# Shaping a nanobody against thioredoxin

The starting design is a 116-residue nanobody modelled across helices and loops of its target, the redox protein thioredoxin. All structures and binding effects here are computed, not measured.

Target sequence: MLIFIPMTVKFLDFWAPWCSPCKMMNPILEELKKEWGDKVEVVEINVDENPSEAQKYGVMSIPTYVIEKDGKEIGRKIGVTSKEELNKLALS

Starting design: QLQLVESGGGLVQAGGSLRLSCTASGSARLMGWFRQGPGKEREFVAVIFVEDGSAYYVDSVKGRFTISRDNAKNTLYLQMNSLKSEDTAVYYCAAVPLSDPFSDYWGKGTRVTVSS

Predicted starting complex, target first:
Amino acid sequence: MLIFIPMTVKFLDFWAPWCSPCKMMNPILEELKKEWGDKVEVVEINVDENPSEAQKYGVMSIPTYVIEKDGKEIGRKIGVTSKEELNKLALS
Amino acid sequence: QLQLVESGGGLVQAGGSLRLSCTASGSARLMGWFRQGPGKEREFVAVIFVEDGSAYYVDSVKGRFTISRDNAKNTLYLQMNSLKSEDTAVYYCAAVPLSDPFSDYWGKGTRVTVSS
Repeated sequence: MLIFIPMTVKFLDFWAPWCSPCKMMNPILEELKKEWGDKVEVVEINVDENPSEAQKYGVMSIPTYVIEKDGKEIGRKIGVTSKEELNKLALS
Repeated sequence: QLQLVESGGGLVQAGGSLRLSCTASGSARLMGWFRQGPGKEREFVAVIFVEDGSAYYVDSVKGRFTISRDNAKNTLYLQMNSLKSEDTAVYYCAAVPLSDPFSDYWGKGTRVTVSS
């Protein structure tokens, strides 16, 4: 039996229903979710429904992607971002 | 401002093929095709990242449609094979500019009608 303490990686997706570039990213994000599996928890944050979360992270523009490891922000990407760049950030 | 000009729409029989084109006036990071059928909301069809050419499709068109780009001509293509009546729609080209990753621009659309 192997005992390990998993590091928790969260990928925060700040978006809104009125954000067309956010919607263009949806198919890329769906592929990333499948590839990441349990390694990365994807949390989708609708900024219209969660203004306090957007404020907490200082999100001024969408889409914005924030990566946390063990509750600590390790980086972010602002605006439409390639799969390769998001993958590098989440798995760094 | 990014301008997008579509062409290649028309009437085609079910099982047939059609190629749509979209010429962009400037550099884009992400380009794609969307469509709006009669009485339906606009839906995603395919997108391509300009830098690495990676492409993504809605499930209903996988294996039948191919998105591609000619970088020298700054032109986006959608090759549509094995067309079905359900593919009847106005097809829109969309792009996110390289200079502004929070904005999107849209063409006026090109109509595709698939007859049985």

Numbering is sequential along each chain, with no antibody scheme. Binder Leu30, Phe34 and Val96 gather around target Met24, while binder Phe49 and Tyr56 meet the helix carrying target Ile28. Binder Pro101 forms a backbone-to-backbone hydrogen bond with target Val80. Every change below is in the binder.

## Variant 1

Problem: Phe49 touches target Met25, Ile28 and Val80–Ser82; Phe102 touches target Ser61, Ile62, Ile78 and Gly79. What do Phe49→Trp and Phe102→Thr do?

Solution: The variant scores far above the start, and both changes are kept. Target Met25 and Gly79 drop from these contacts, but binder Glu51 and Asp52 no longer sit near target glutamates. Better seating and less repulsion may help, though neither change is isolated.

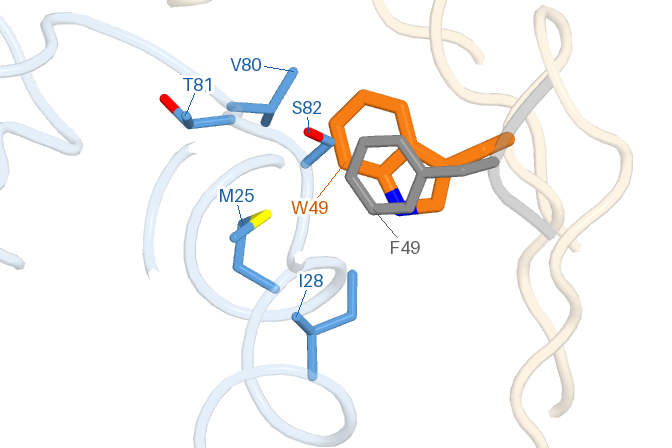
Phe49→Trp near target Ile28 and Val80–Ser82, with the old side chain gray, the new orange and target residues blue. These views use one predicted model apiece and draw its polar contacts as dashes; the text goes by what most predictions agree on, which may be fewer bonds.

## Variant 2

Problem: Trp49 lies against target Ile28 and Val80–Ser82, and Tyr56 against target Pro27, Ile28 and Glu31. How do Trp49→Tyr and Tyr56→His fare?

Solution: Binding is much less likely, by the model. No reliable placement emerges, so contacts cannot explain why.

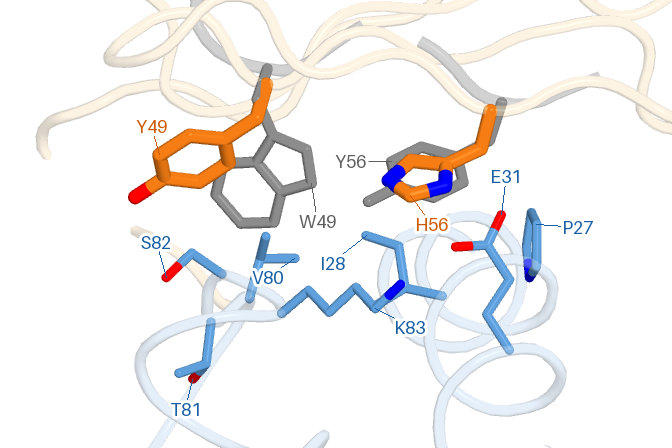
Trp49→Tyr and Tyr56→His near target Ile28, Glu31 and Val80.

## Variant 3

Problem: Tyr56 meets the target helix, Pro101 target Gly79 and Val80, and Thr102 target Ser61, Ile62 and Ile78. What follows Tyr56→Lys, Pro101→Thr and Thr102→Val?

Solution: The combination is predicted to be strongly deleterious. The nanobody's position becomes uncertain, and no change can be singled out.

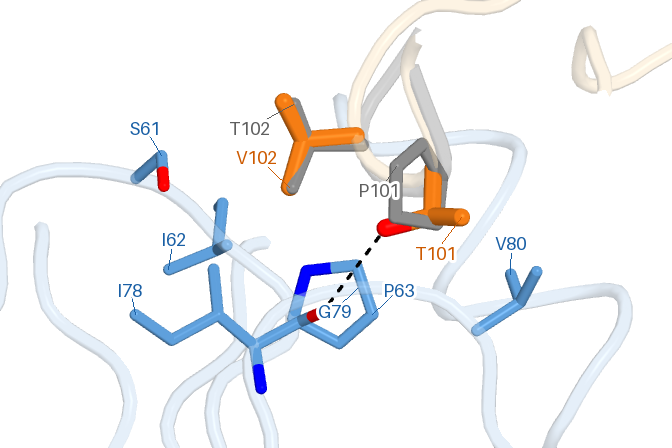
Pro101→Thr and Thr102→Val near target Ile62 and Ile78–Val80.

## Variant 4

Problem: Binder Met31 grazes target Met24, while Tyr56 covers target Pro27, Ile28 and Glu31. What about Met31→Tyr with Tyr56→Phe?

Solution: This scores below the best design so far. Tyr31 makes no lasting contact, while Phe56 keeps its partners and adds target Lys83. The lost hydroxyl or the added bulk at 31 could be responsible.

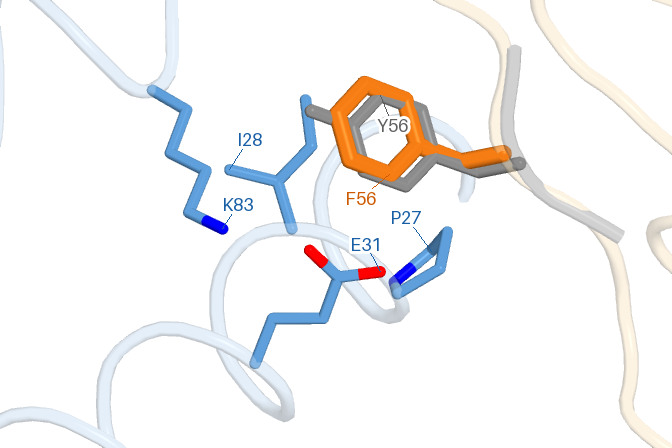
Tyr56→Phe beside target Pro27, Ile28, Glu31 and Lys83.

## Variant 5

Problem: Trp49 rests on target Ile28 and Val80–Ser82, and Thr102 on target Ser61, Ile62 and Ile78. What do Trp49→Phe and Thr102→Leu bring?

Solution: A much weaker binder is expected. Phe49 keeps the same partners, Leu102 adds target Gly79, and binder Asp52 again nears target Glu84. This suggests a partial return to the starting arrangement.

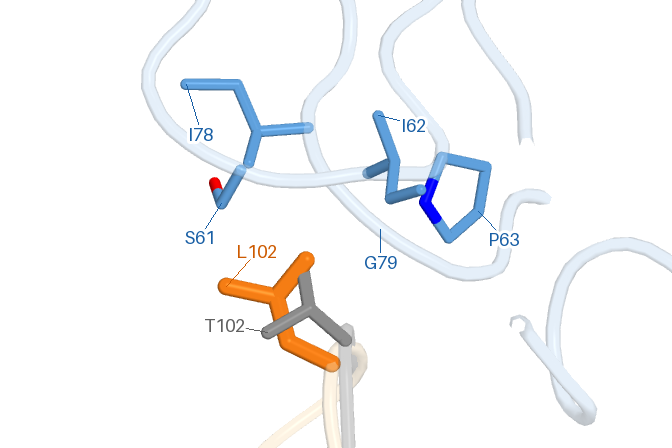
Thr102→Leu beside target Ser61, Ile62, Ile78 and Gly79.

## Variant 6

Problem: Arg29 touches target Val80, and Tyr56 target Pro27, Ile28 and Glu31. How do Arg29→Leu and Tyr56→Arg fare?

Solution: The pair is predicted to be beneficial and is carried forward. Leu29 still meets target Val80, plausibly a better hydrophobic match. Arg56 forms a salt bridge with target Glu31 but approaches the target's positive Lys83, so its net contribution is unclear.

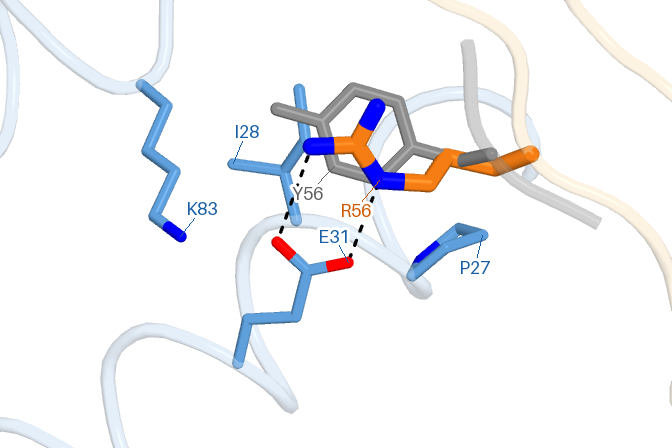
Tyr56→Arg near target Glu31 and Lys83.

## Variant 7

Problem: Arg56 pairs with target Glu31, while Pro101 meets target Gly79 and Val80. What follows Arg56→Tyr and Pro101→Ser?

Solution: The model finds binding less likely. Ser101 keeps the backbone bond and adds a hydrogen bond to target Ile78's backbone. Losing the salt bridge or proline's rigidity may outweigh that gain.

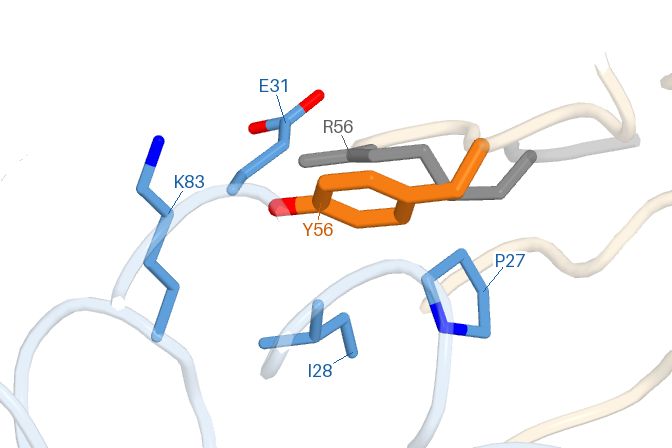
Arg56→Tyr beside target Pro27, Ile28 and Glu31.

## Variant 8

Problem: Arg56 pairs with target Glu31, and Pro101 and Thr102 line target Ile78–Val80. What do Arg56→Tyr, Pro101→Lys and Thr102→Phe do?

Solution: They score far below the best design so far. The backbone bond survives and Phe102 reaches target Gly79, but the salt bridge goes and binder Leu29 leaves target Val80. A bulkier loop may shift the nanobody.

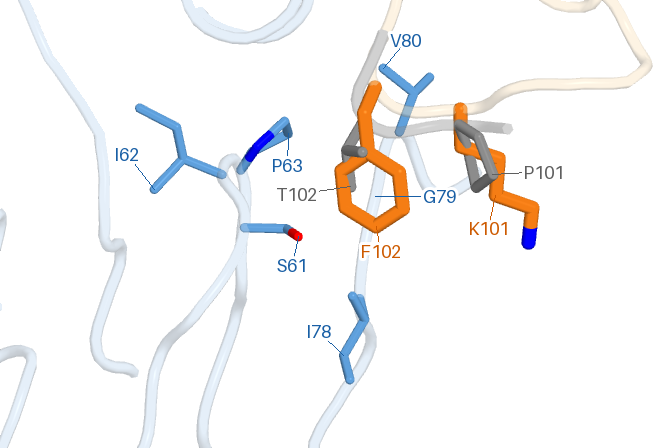
Pro101→Lys and Thr102→Phe near target Ile62 and Ile78–Val80.

## Variant 9

Problem: Ser54 has no regular target partner, and Asp104 touches target Pro21. What about Ser54→Arg with Asp104→Ala?

Solution: The predicted effect is strongly deleterious. Arg54 finds no partner either, while Ala104 touches target Ser20 and Pro21. These contacts do not explain the drop.

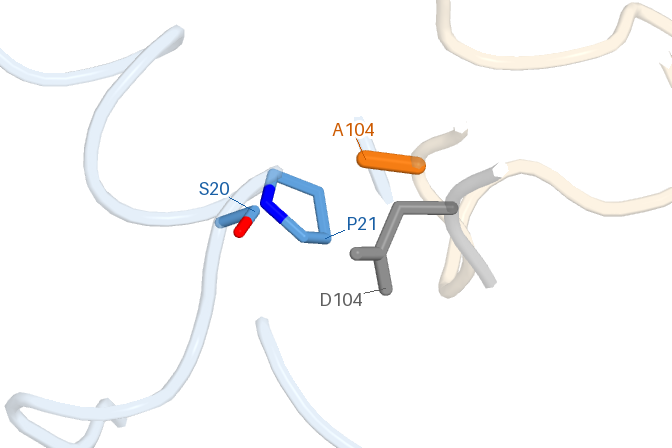
Asp104→Ala beside target Ser20 and Pro21.

## Variant 10

Problem: Val47 sits against target Met24, and Asp104 against target Pro21. How do Val47→Ile and Asp104→Thr fare?

Solution: Expected binding is much weaker. Thr104 shifts to target Ser20, Ile47 stays on target Met24, and binder Phe34, Phe44 and Trp49 lose contacts. The larger isoleucine may crowd its neighbours.

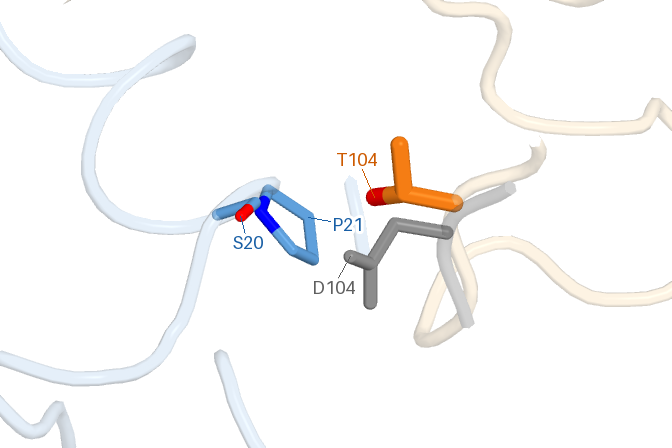
Asp104→Thr beside target Ser20 and Pro21.

## Variant 11

Problem: Leu30 spans target Met24 and Val80, Thr102 lies by target Ile62, and Asp104 meets target Pro21. What follows Leu30→Tyr, Thr102→Trp and Asp104→His?

Solution: The variant is far less likely to bind, by the model. Its placement is unresolved; perhaps the larger rings do not fit.

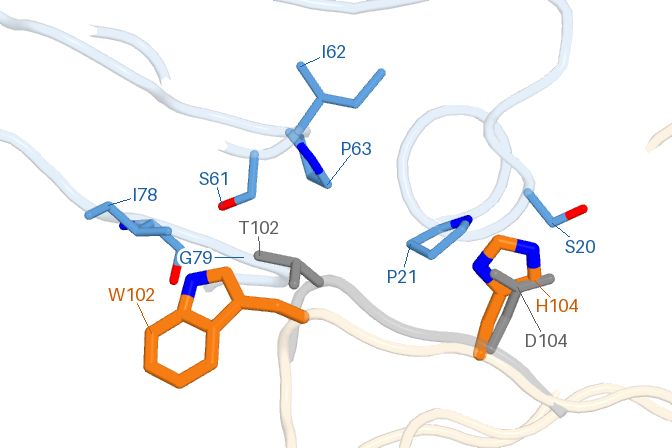
Thr102→Trp and Asp104→His near target Pro21, Ile62 and Ile78.

## Variant 12

Problem: Leu30 touches target Met24 and Val80, Thr102 adjoins target Ile78, and Ser103 brushes target Pro21. What do Leu30→Asp, Thr102→Tyr and Ser103→Val bring?

Solution: This scores far below the best design so far, with no dependable arrangement. Putting aspartate against hydrophobic side chains is one plausible cost.

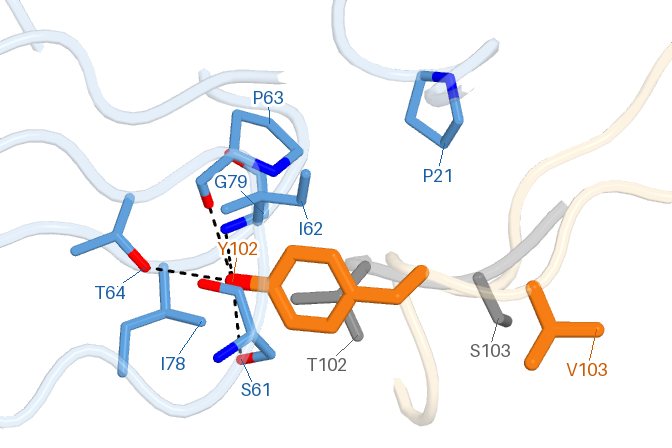
Thr102→Tyr and Ser103→Val near target Pro21, Ile62 and Ile78.

## Variant 13

Problem: Ser54 lacks a stable contact, while Arg56 pairs with target Glu31. What about Ser54→Arg with Arg56→Tyr?

Solution: A weaker binder is expected. Arg54 forms a salt bridge with target Glu84, and Tyr56 hydrogen-bonds to target Glu31. These favorable-looking contacts leave the decline unexplained.

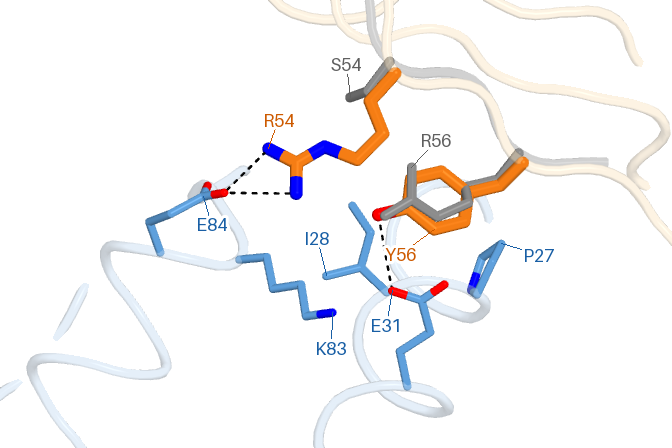
Ser54→Arg and Arg56→Tyr near target Glu31 and Glu84.

## Variant 14

Problem: Val47 touches target Met24, Trp49 target Met25, Ile28 and Val80–Ser82, and Arg56 target Pro27 and Glu31. How do Val47→Glu, Trp49→Tyr and Arg56→Val fare?

Solution: They are predicted to be highly deleterious. Glu47 only skims the target, Tyr49 loses target Met25 and Val80, and the salt bridge disappears. Poorer hydrophobic coverage probably contributes.

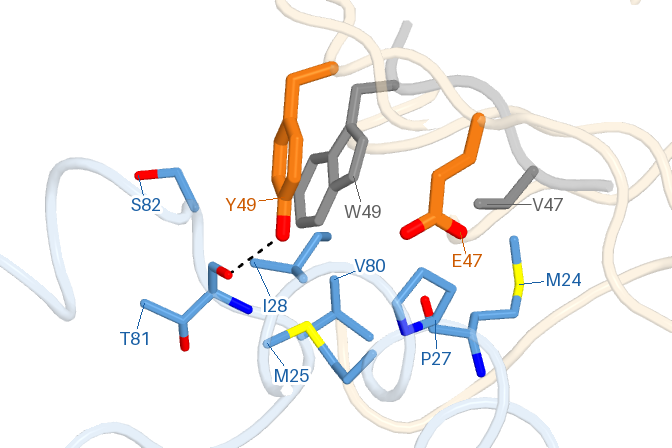
Val47→Glu and Trp49→Tyr near target Met24, Ile28 and Thr81.

## Variant 15

Problem: Trp49 reaches from target Met25 and Ile28 to Val80–Ser82, and Thr102 meets target Ser61, Ile62 and Ile78. What follows Trp49→Tyr and Thr102→Leu?

Solution: Modelled binding becomes much less likely. Leu102 adds target Gly79. Tyr49 hydrogen-bonds to target Met24's backbone but leaves the target's Val80–Ser82 loop, possibly a poor trade.

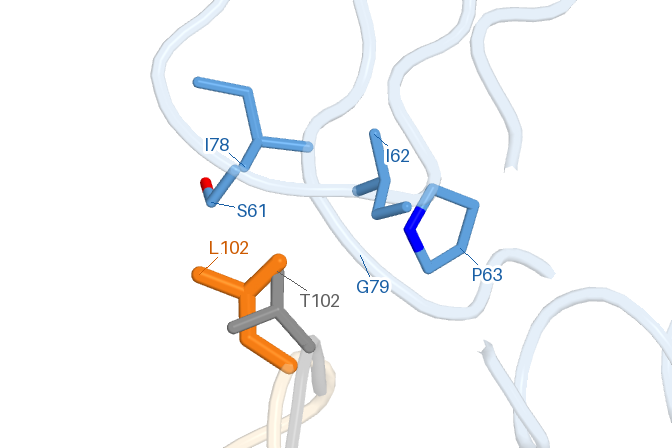
Thr102→Leu near target Ile62, Ile78 and Gly79.

## Variant 16

Problem: Arg56 pairs with target Glu31, Leu98 has no consistent partner, and Asp104 touches target Pro21. What do Arg56→Tyr, Leu98→Ala and Asp104→Ala do?

Solution: The variant scores above the best design so far and replaces it. Tyr56 regains target Ile28, Ala104 adds target Ser20, and binder Trp106 hydrogen-bonds to that serine, while binder Trp49 leaves target Met25 and Ile28. Smaller side chains may let the loop settle. The changes at 56 and 104 also appear in losing variants, so Ala98 or the combination may matter.

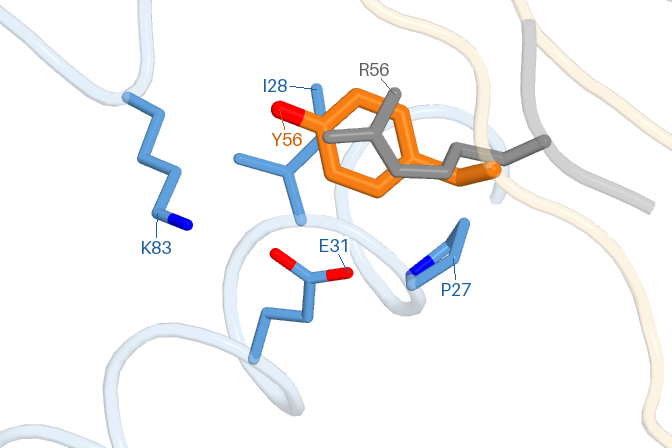
Arg56→Tyr near target Pro27, Ile28 and Glu31.

## Variant 17

Problem: Trp49 now rests on target Val80–Ser82, and Tyr56 on target Pro27, Ile28 and Glu31. What about Trp49→Leu with Tyr56→Gln?

Solution: This is expected to be a far weaker binder. Gln56 keeps the same partners, but Leu49 moves to target Ile28 and Lys83. Losing broad aromatic surfaces is a likely cost.

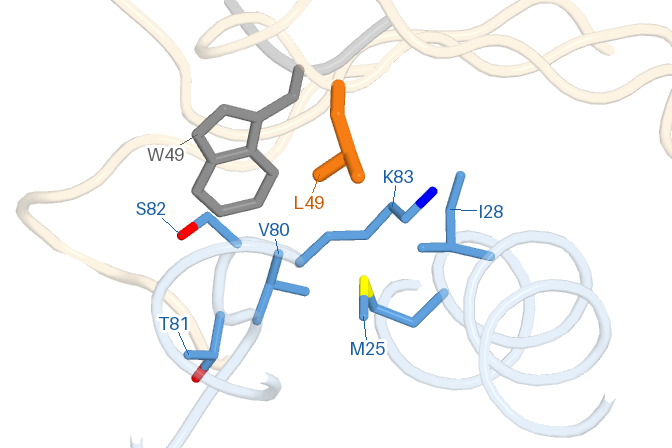
Trp49→Leu near target Ile28 and Val80–Lys83.

## Variant 18

Problem: Trp49 covers target Val80–Ser82, Thr102 meets target Ser61, Ile62 and Ile78, and Ser103 grazes target Pro21. How do Trp49→Tyr, Thr102→Val and Ser103→Asp fare?

Solution: They score far below the best design so far. Tyr49 hydrogen-bonds to the backbone of target Thr81 and Lys83 but loses target Val80, and Val102 retains only target Ile62. Asp103 stays marginal. The new bonds apparently cannot replace the lost packing.

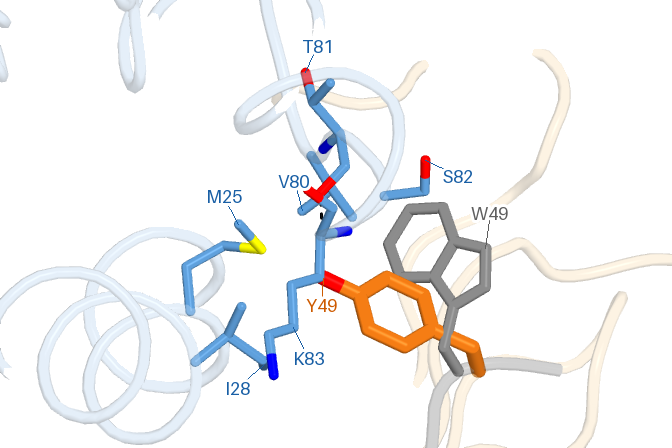
Trp49→Tyr near target Ile28 and Val80–Lys83.

## What this target wants

Variant 16 is the overall best and scores far above the start. It carries Arg29→Leu, Phe49→Trp, Leu98→Ala, Phe102→Thr and Asp104→Ala.

Final design: QLQLVESGGGLVQAGGSLRLSCTASGSALLMGWFRQGPGKEREFVAVIWVEDGSAYYVDSVKGRFTISRDNAKNTLYLQMNSLKSEDTAVYYCAAVPASDPTSAYWGKGTRVTVSS

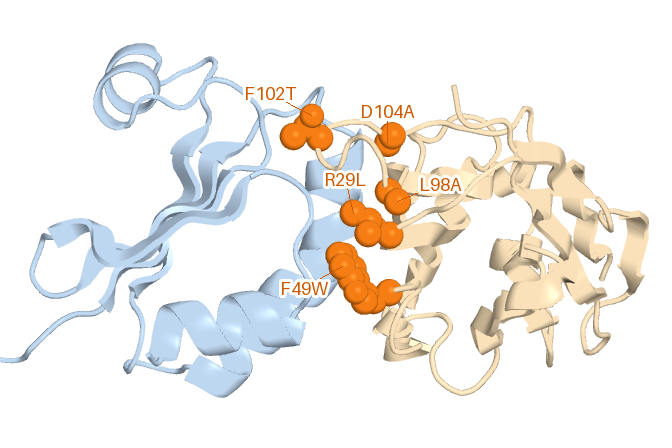
The final complex, with the target pale blue, the binder pale orange and side chains differing from the start as orange spheres.

The predictions favor hydrophobic cover for target Met24 and Val80, supplied by binder residues including Leu29, Leu30, Phe34 and Val47. They favor the binder's broad Trp49 on target Val80–Ser82, Pro101 with its backbone bond to target Val80, and small, polar Thr102 beside target Ile62 and Ile78. Every variant replacing Trp49, Pro101 or Thr102 scores lower, though none tests a change alone.

At binder position 56, tyrosine or arginine can suit the helix around target Glu31, depending on the accompanying changes. Alanines at binder 98 and 104 are favored together, alongside Tyr56.

The predictions argue against combinations that put acidic side chains by target Met24, add bulk at binder 102 or place arginine at binder 54, and against trading the packing of binder Trp49 for extra hydrogen bonds.